Biochemist: The target is the tail assembly protein from Phobosvirus: MTDNLEGVKVTVSDARAAGFCAAGMVKYLKDRGLSYRTLRDEGFDAAHLASFGDANFDKAVEVAVARTTAAQGADQ

The starting nanobody, numbered sequentially along its chain, is: QVQLQESGGGLVQAGGSLRLSCAASGSTSSISLMGWYRQAPGKEREFVAGISRFGATYYADSVKGRFTISRDNDTVYLQMNSLKPEDTAVYYCAAFELSVRRVRVVNSYWGQGTQVTVSS

Computed backbone of the complex, before any changes:
């Protein structure tokens, strides 16, 4: 089951809402094998980002899931 | 378990304002998103506005610039300005528990709804 949220992307806006500062985000991502450019231009797959088990990534995933849930409406 | 109680609905003339409130009670610590949905007669329920527990806000295009969602503790407010007859609907408060691990909604809770009627 895809849990109705297959393809959820975590965007740079989601990360900011979750409390990431722009100044630290580039290095934080790079240290974990990820690129700020990818976040800015495409977003990260939420399931992939959640797989890190990283507390800060988890906050960003939660924001992205909340945004996607809001967009889906009452179908939830 | 979470209970939601809406208030603040009513009858108002076009161009007027109303403020809806939604008080959440019970096991509220797991709520990741609260928001407002509306349903007009003969139409499907649609999203209006939402606010995450981190403070991010979301709005339907039809209400942007006119409606403002906010939160104070476990109570969520919807300030509705410049109301139009097409805003007439039953407004429902909703709350969602999300799972980061499963990247999905795991529970949803709904109020009984409050009528908003905007006359010409």
């Amino acid at each position: 089951m895809t849990d109705n949220l297959e393809g959820v992307k975590v965007t740079v806006s989601d990360a900011r809402a979750a409390g990431f500062c722009a100044a630290g985000m580039v290095k934080y991502l790079k240290d974990r094998g990820l690129s700020y450019r990818t976040l800015r231009d495409e977003g990260f797959d939420a399931a992939h980002l959640a797989s890190f088990g990283d507390a800060n990534f988890d906050k960003a995933v939660e924001v992205a899931v909340a945004r996607t849930t809001a967009a889906q409406g009452a179908d939830q | 378990q979470v209970q939601l109680q809406e208030s603040g609905g009513g009858l108002v003339q076009a161009g007027g304002s109303l403020r809806l409130s939604c008080a959440a009670s019970g096991s509220t610590s797991s709520i990741s998103l609260m928001g407002w949905y509306r349903q007009a007669p003969g139409k499907e329920r649609e999203f209006v506005a939402g606010i995450s527990r981190f403070g991010a806000t979301y709005y339907a295009d039809s209400v942007k610039g006119r409606f403002t969602i906010s939160r104070d503790n476990d109570t969520v407010y919807l300030q509705m300005n410049s109301l139009k007859p097409e805003d007439t609907a039953v407004y429902y408060c909703a709350a969602f528990e999300l799972s980061v691990r499963r990247v999905r909604v795991v529970n949803s809770y709904w109020g009984q709804g409050t009528q908003v009627t905007v006359s010409s």

Structural biologist: All structures and outcomes here are model-based predictions, untested by experiment.

Biochemist: Does mutating the binder with Y58->A make it outperform the starting design?

Structural biologist: No, it is predicted to underperform. In CDR2, Y58 lies against target A66, R67 and A70 and hydrogen-bonds to the backbone of V63. Alanine only grazes A70, so losing both the ring and its hydroxyl probably explains the drop.

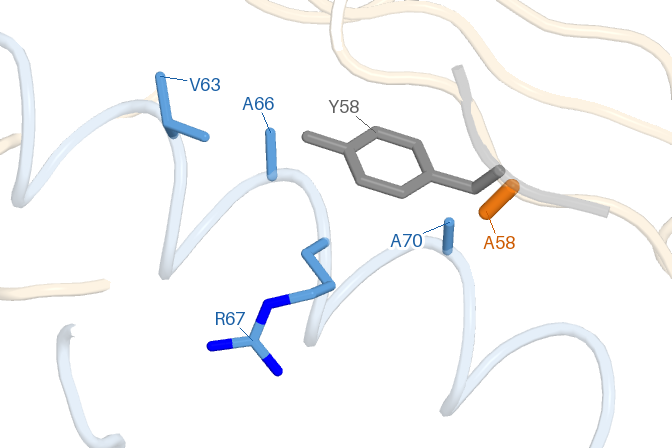
Y58->A near target V63, A66, R67 and A70, with the old side chain gray, the new one orange and target residues blue. Here and below, any dashes link polar atoms that lie close in one sampled model; the discussion ignores those that don't recur across predictions.

Biochemist: Is L33->R + F54->H deleterious to binding?

Structural biologist: Yes, severely, by prediction. Originally, L33 in CDR1 covers target A66, T69 and A70, while F54 in CDR2 meets target K59, E62 and V63. The variant cannot be placed reliably. More polar side chains may suit these helical surfaces poorly, but neither mutation can be singled out.

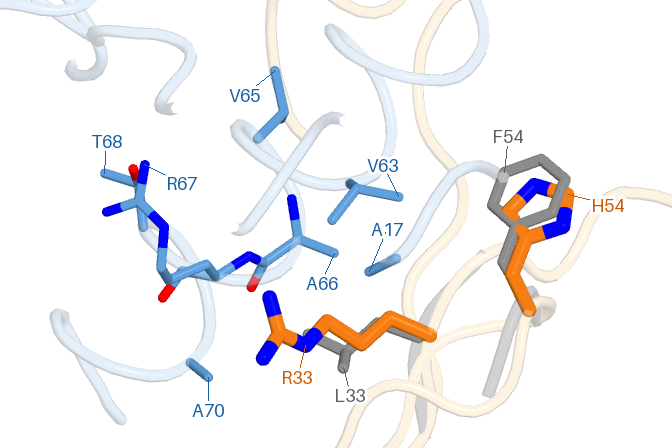
L33->R + F54->H laid onto the earlier pose, near target V63, A66 and A70.

Biochemist: Does L98->S + V105->P weaken the interaction?

Structural biologist: Yes, the modelled interaction weakens. In CDR3, L98 rests on target V65 and A66, whereas serine just brushes V65. Proline keeps valine's contact with target T69, but the binder's S32 loses its hydrogen bond to target E62, and R101 its salt bridge to target D58. Reduced hydrophobic contact and a reshaped loop could both contribute.

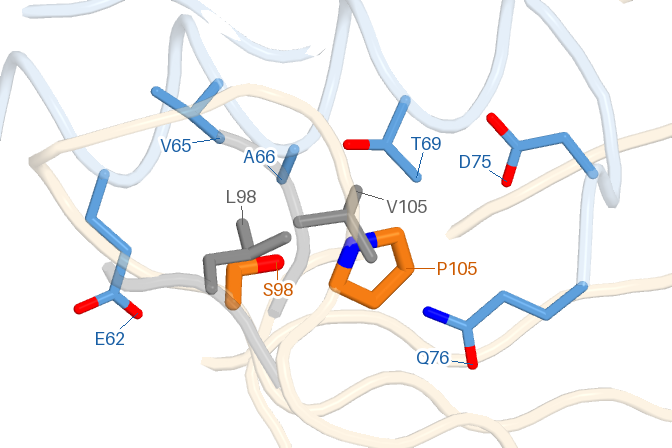
L98->S + V105->P near target V65, A66 and T69.

Biochemist: With F54->L + R101->L, would the binder hold on more firmly?

Structural biologist: No, far less firmly, the predictions say. This removes the ring lying against target K59, E62 and V63, along with the CDR3 charge that pairs with target D58. Either loss could matter, and no trustworthy pose shows what the leucines do.

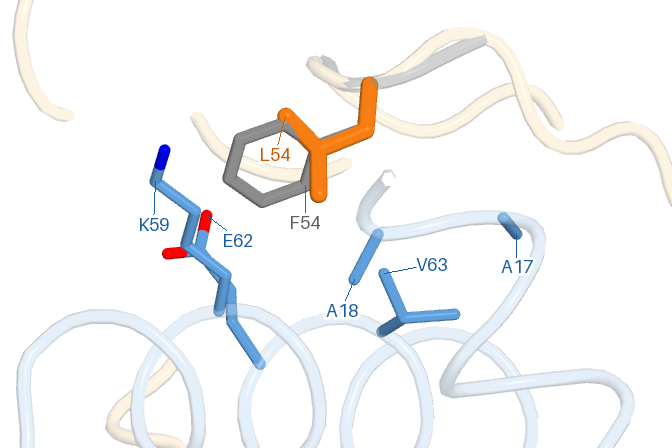
F54->L laid onto the earlier pose, near target K59, E62 and V63.

Biochemist: Does binding get worse or better with F96->Y?

Structural biologist: Most likely neither, as computed. Either ring at this CDR3 position sits against target T69, and the added hydroxyl finds no evident partner. The starting nanobody remains the best design so far.

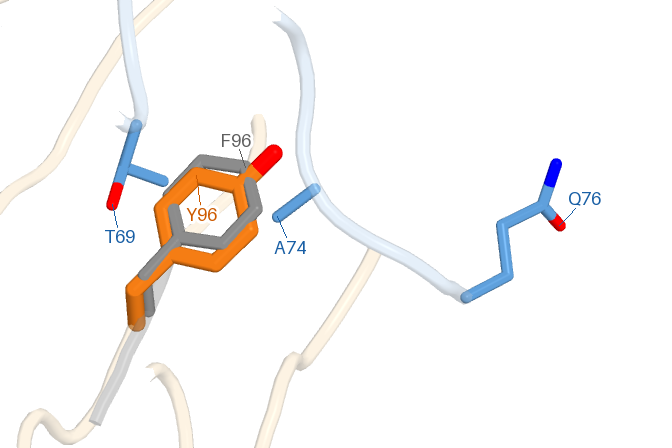
F96->Y near target T69, A74 and Q76.

Biochemist: What is the expected outcome of S52->N + V103->L?

Structural biologist: Improved binding is expected, and both mutations carry forward. In CDR2, S52 skims target A66, and asparagine also skims V63. In CDR3, leucine keeps valine's contacts with target A46 and A47 but drops V8. The longer side chain may fit better, though the contacts don't clearly explain the gain or assign the credit.

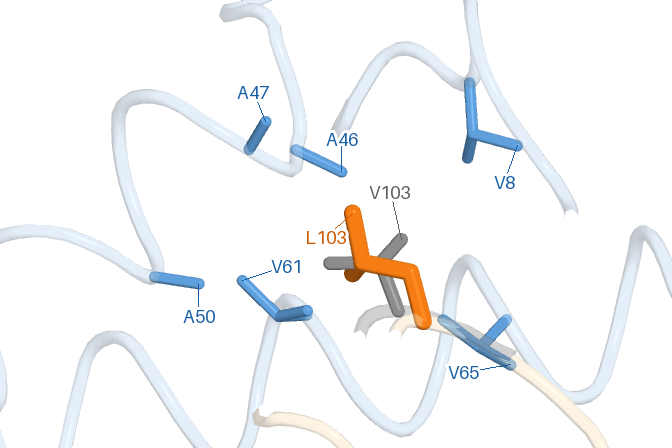
V103->L near target V8, A46 and A47.

Biochemist: Is it correct that R53->K + F54->D outperforms this new best design so far?

Structural biologist: No, it is predicted to underperform badly, with no dependable pose. The binder's R53 forms a salt bridge with target E62, which F54 also touches. Lysine keeps the charge, but aspartate replaces a broad ring with a negative group near that glutamate, plausibly causing repulsion.

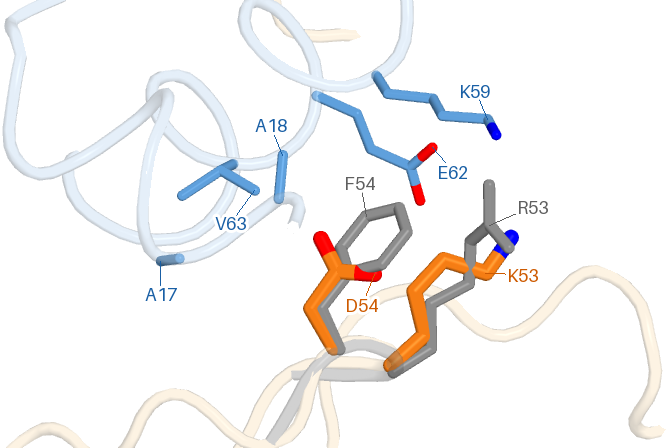
R53->K + F54->D laid onto the earlier pose, near target K59, E62 and V63.

Biochemist: Is R53->K + L103->V deleterious?

Structural biologist: Yes, strongly so in the predictions. Lysine still pairs with target E62, and valine regains target V8 while keeping A46 and A47. Elsewhere, the binder's L33 loses target A70, and F54 loses target V63. These modest shifts hardly explain so large a fall, and either mutation could be responsible.

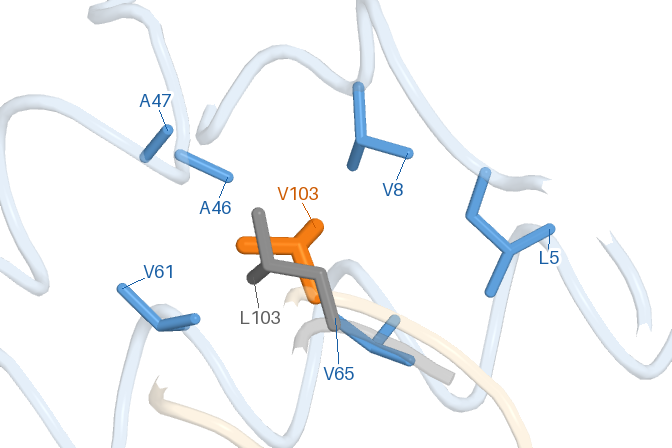
L103->V near target V8, A46 and A47.

Biochemist: Does L33->E + V100->R weaken the interaction?

Structural biologist: Yes, predicted binding weakens greatly, and the variant's placement is uncertain. The binder's L33 normally lies on target A66, T69 and A70, and V100 in CDR3 on target D58, V61 and E62. Arginine might seem suited to those acids, but burying charge at either packed site may cost more than it returns.

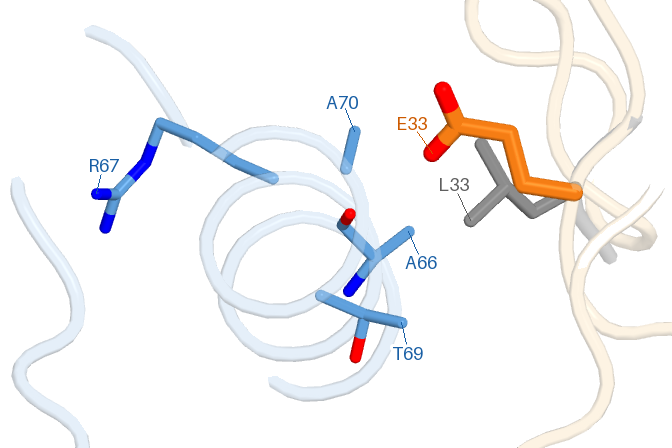
L33->E near target A66, T69 and A70.

Biochemist: Would R101->Y + R104->K give a firmer hold?

Structural biologist: No, a looser one is predicted. The binder's R101 has a salt bridge to target D58 and a hydrogen bond to the backbone of A50. Tyrosine touches and hydrogen-bonds to D58, but lacks the charge. Binder position 104 only brushes the target with either residue, so I suspect the lost ion pair, though it isn't isolated.

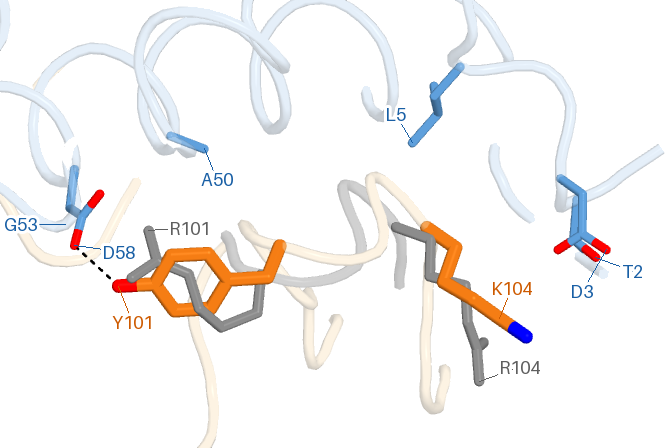
R101->Y + R104->K near target D3, L5, A50 and D58.

Biochemist: Is binding worse or better with F54->D + R104->Y?

Structural biologist: Much worse, by prediction, and no convincing pose emerges. The binder's R104 only grazes target L5 and V65, whereas F54 leans on target K59, E62 and V63. An acid replacing that ring is again the likelier cause, although it comes with a second mutation.

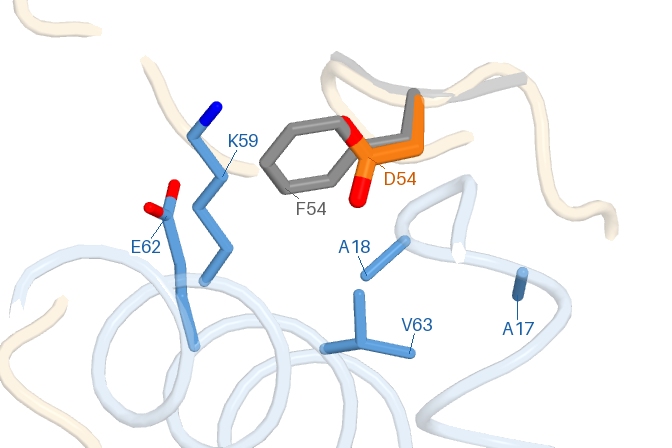
F54->D laid onto the earlier pose, near target K59, E62 and V63.

Biochemist: What should we expect from V100->I?

Structural biologist: Improved predicted binding, so it joins N52 and L103 in the best design so far. Isoleucine meets the same target residues, D58, V61 and E62, and its extra carbon probably fills the space better. The binder's Y37 and Y58 also gain hydrogen bonds to the target backbone at A70 and V63, respectively. Y58 trades target A70 for A66, and F54 loses target V63, suggesting that the interface resettles.

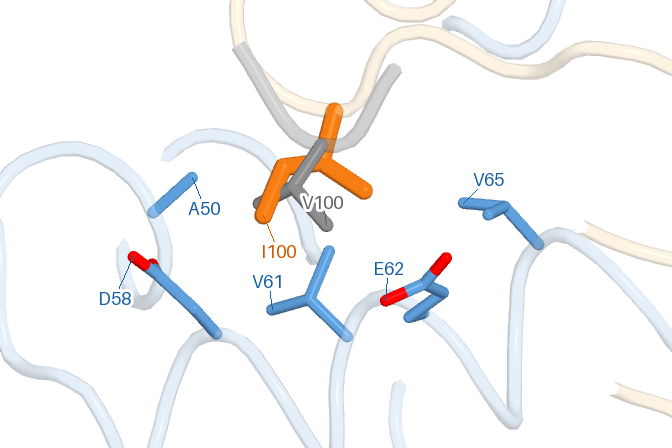
V100->I near target D58, V61 and E62.

Biochemist: Does V105->I outperform that design?

Structural biologist: No, computed performance is on par, so valine stays. Both residues touch target D3, L5 and T69 and make a backbone-to-backbone hydrogen bond with D3. That bond needs no particular side chain, and the extra carbon seems to add little.

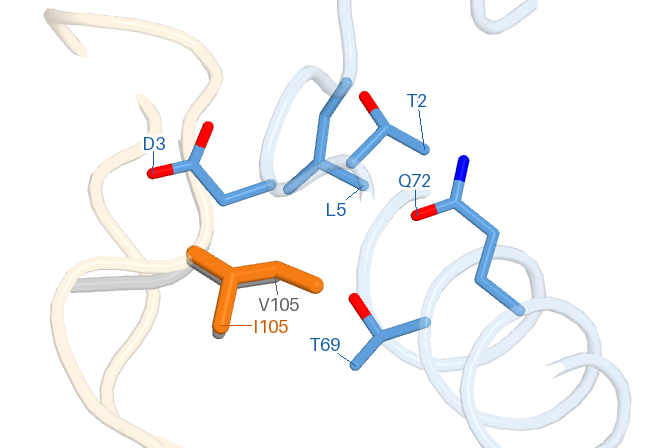
V105->I near target D3, L5 and T69.

Biochemist: Is V106->S deleterious?

Structural biologist: Yes, the predicted loss is large. Neither residue at this CDR3 position makes lasting contact with the target. Yet the binder's L103 loses target L5 and E6, and Y37 loses its hydrogen bond to target A70. Valine may support the loop's shape in a way that small, polar serine cannot.

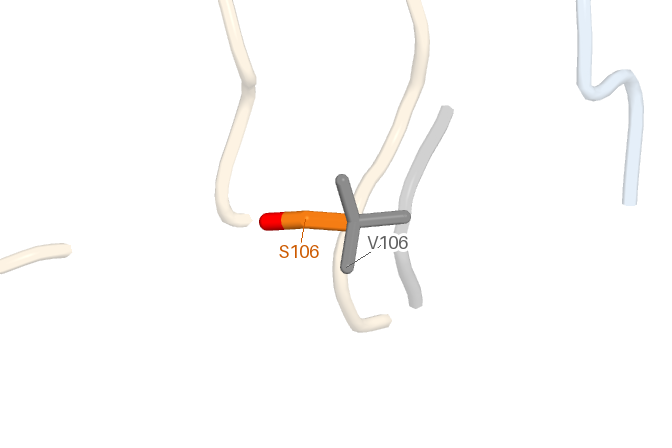
V106->S, with no target residue close enough to draw.

Biochemist: Does V105->I + N107->S weaken the interaction?

Structural biologist: No, modelled binding is essentially unaffected, and the pair isn't kept. Isoleucine again preserves the contacts with target D3, L5 and T69, while CDR3 position 107 has no consistent target partner before or after.

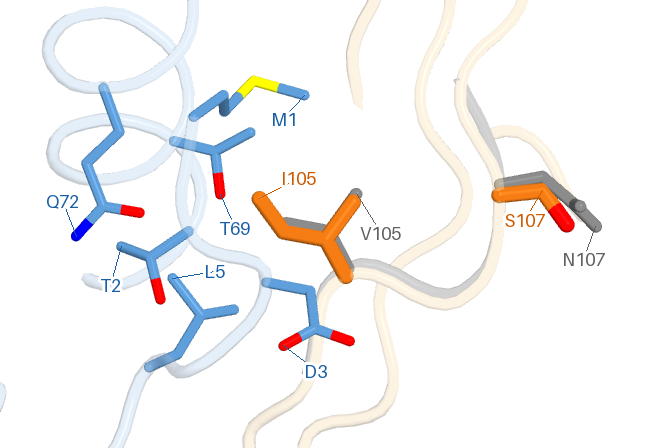
V105->I + N107->S near target D3, L5 and T69.

Biochemist: With T57->L + N107->S, would the binder hold on more firmly?

Structural biologist: Yes, a firmer hold is predicted, and both are kept. Neither CDR2 position 57 nor CDR3 position 107 steadily touches the target, before or after, so contacts don't explain the gain. N107->S made no evident difference alongside V105->I, which hints at T57->L, but that mutation never appears alone.

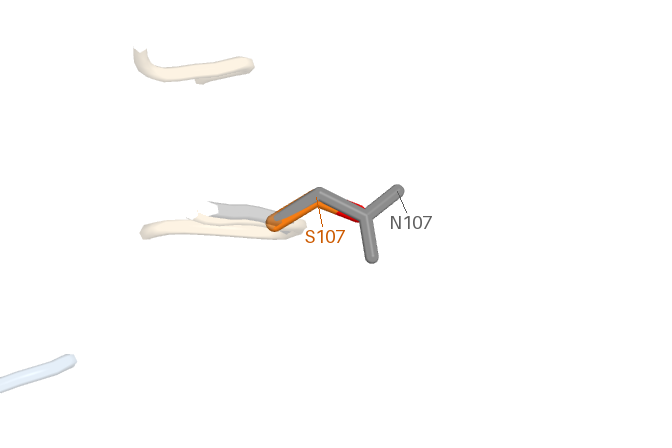
N107->S, with no target residue close enough to draw.

Biochemist: Which design is best overall?

Structural biologist: The one carrying S52->N + T57->L + V100->I + V103->L + N107->S. It is predicted to bind far better than the start, with a confidently modelled interface: QVQLQESGGGLVQAGGSLRLSCAASGSTSSISLMGWYRQAPGKEREFVAGINRFGALYYADSVKGRFTISRDNDTVYLQMNSLKPEDTAVYYCAAFELSIRRLRVVSSYWGQGTQVTVSS

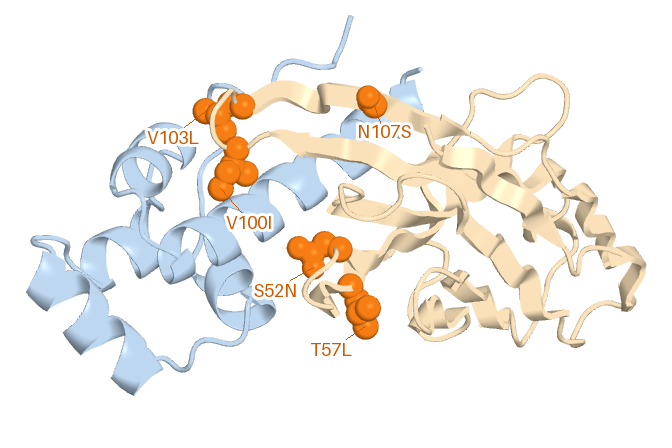
The final complex, with the target pale blue, the binder pale orange and side chains that differ from the start as orange spheres.

Biochemist: What does this target want from a binder?

Structural biologist: The predictions favor hydrophobic and aromatic cover along the target's helical stretch from D58 to A74. The binder supplies it through L33, F54, Y58, L98 and I100, helped by framework Y37 and F47. Single mutations give the clearest evidence: tyrosine beats alanine at 58, and isoleucine beats valine at 100. Either phenylalanine or tyrosine serves at 96.

They also favor arginines at binder positions 53 and 101, paired with target E62 and D58. The binder's L103 and V105 add nonpolar contact and backbone hydrogen bonds to the target's loop at L5 and D3, with isoleucine tolerated at 105.

The modelled outcomes argue against serine at binder position 106, even though it makes no steady contact. They also caution against charge at 33 or 100, replacing F54, R53 or R101, and serine at 98 with proline at 105, though those warnings all come from paired mutations.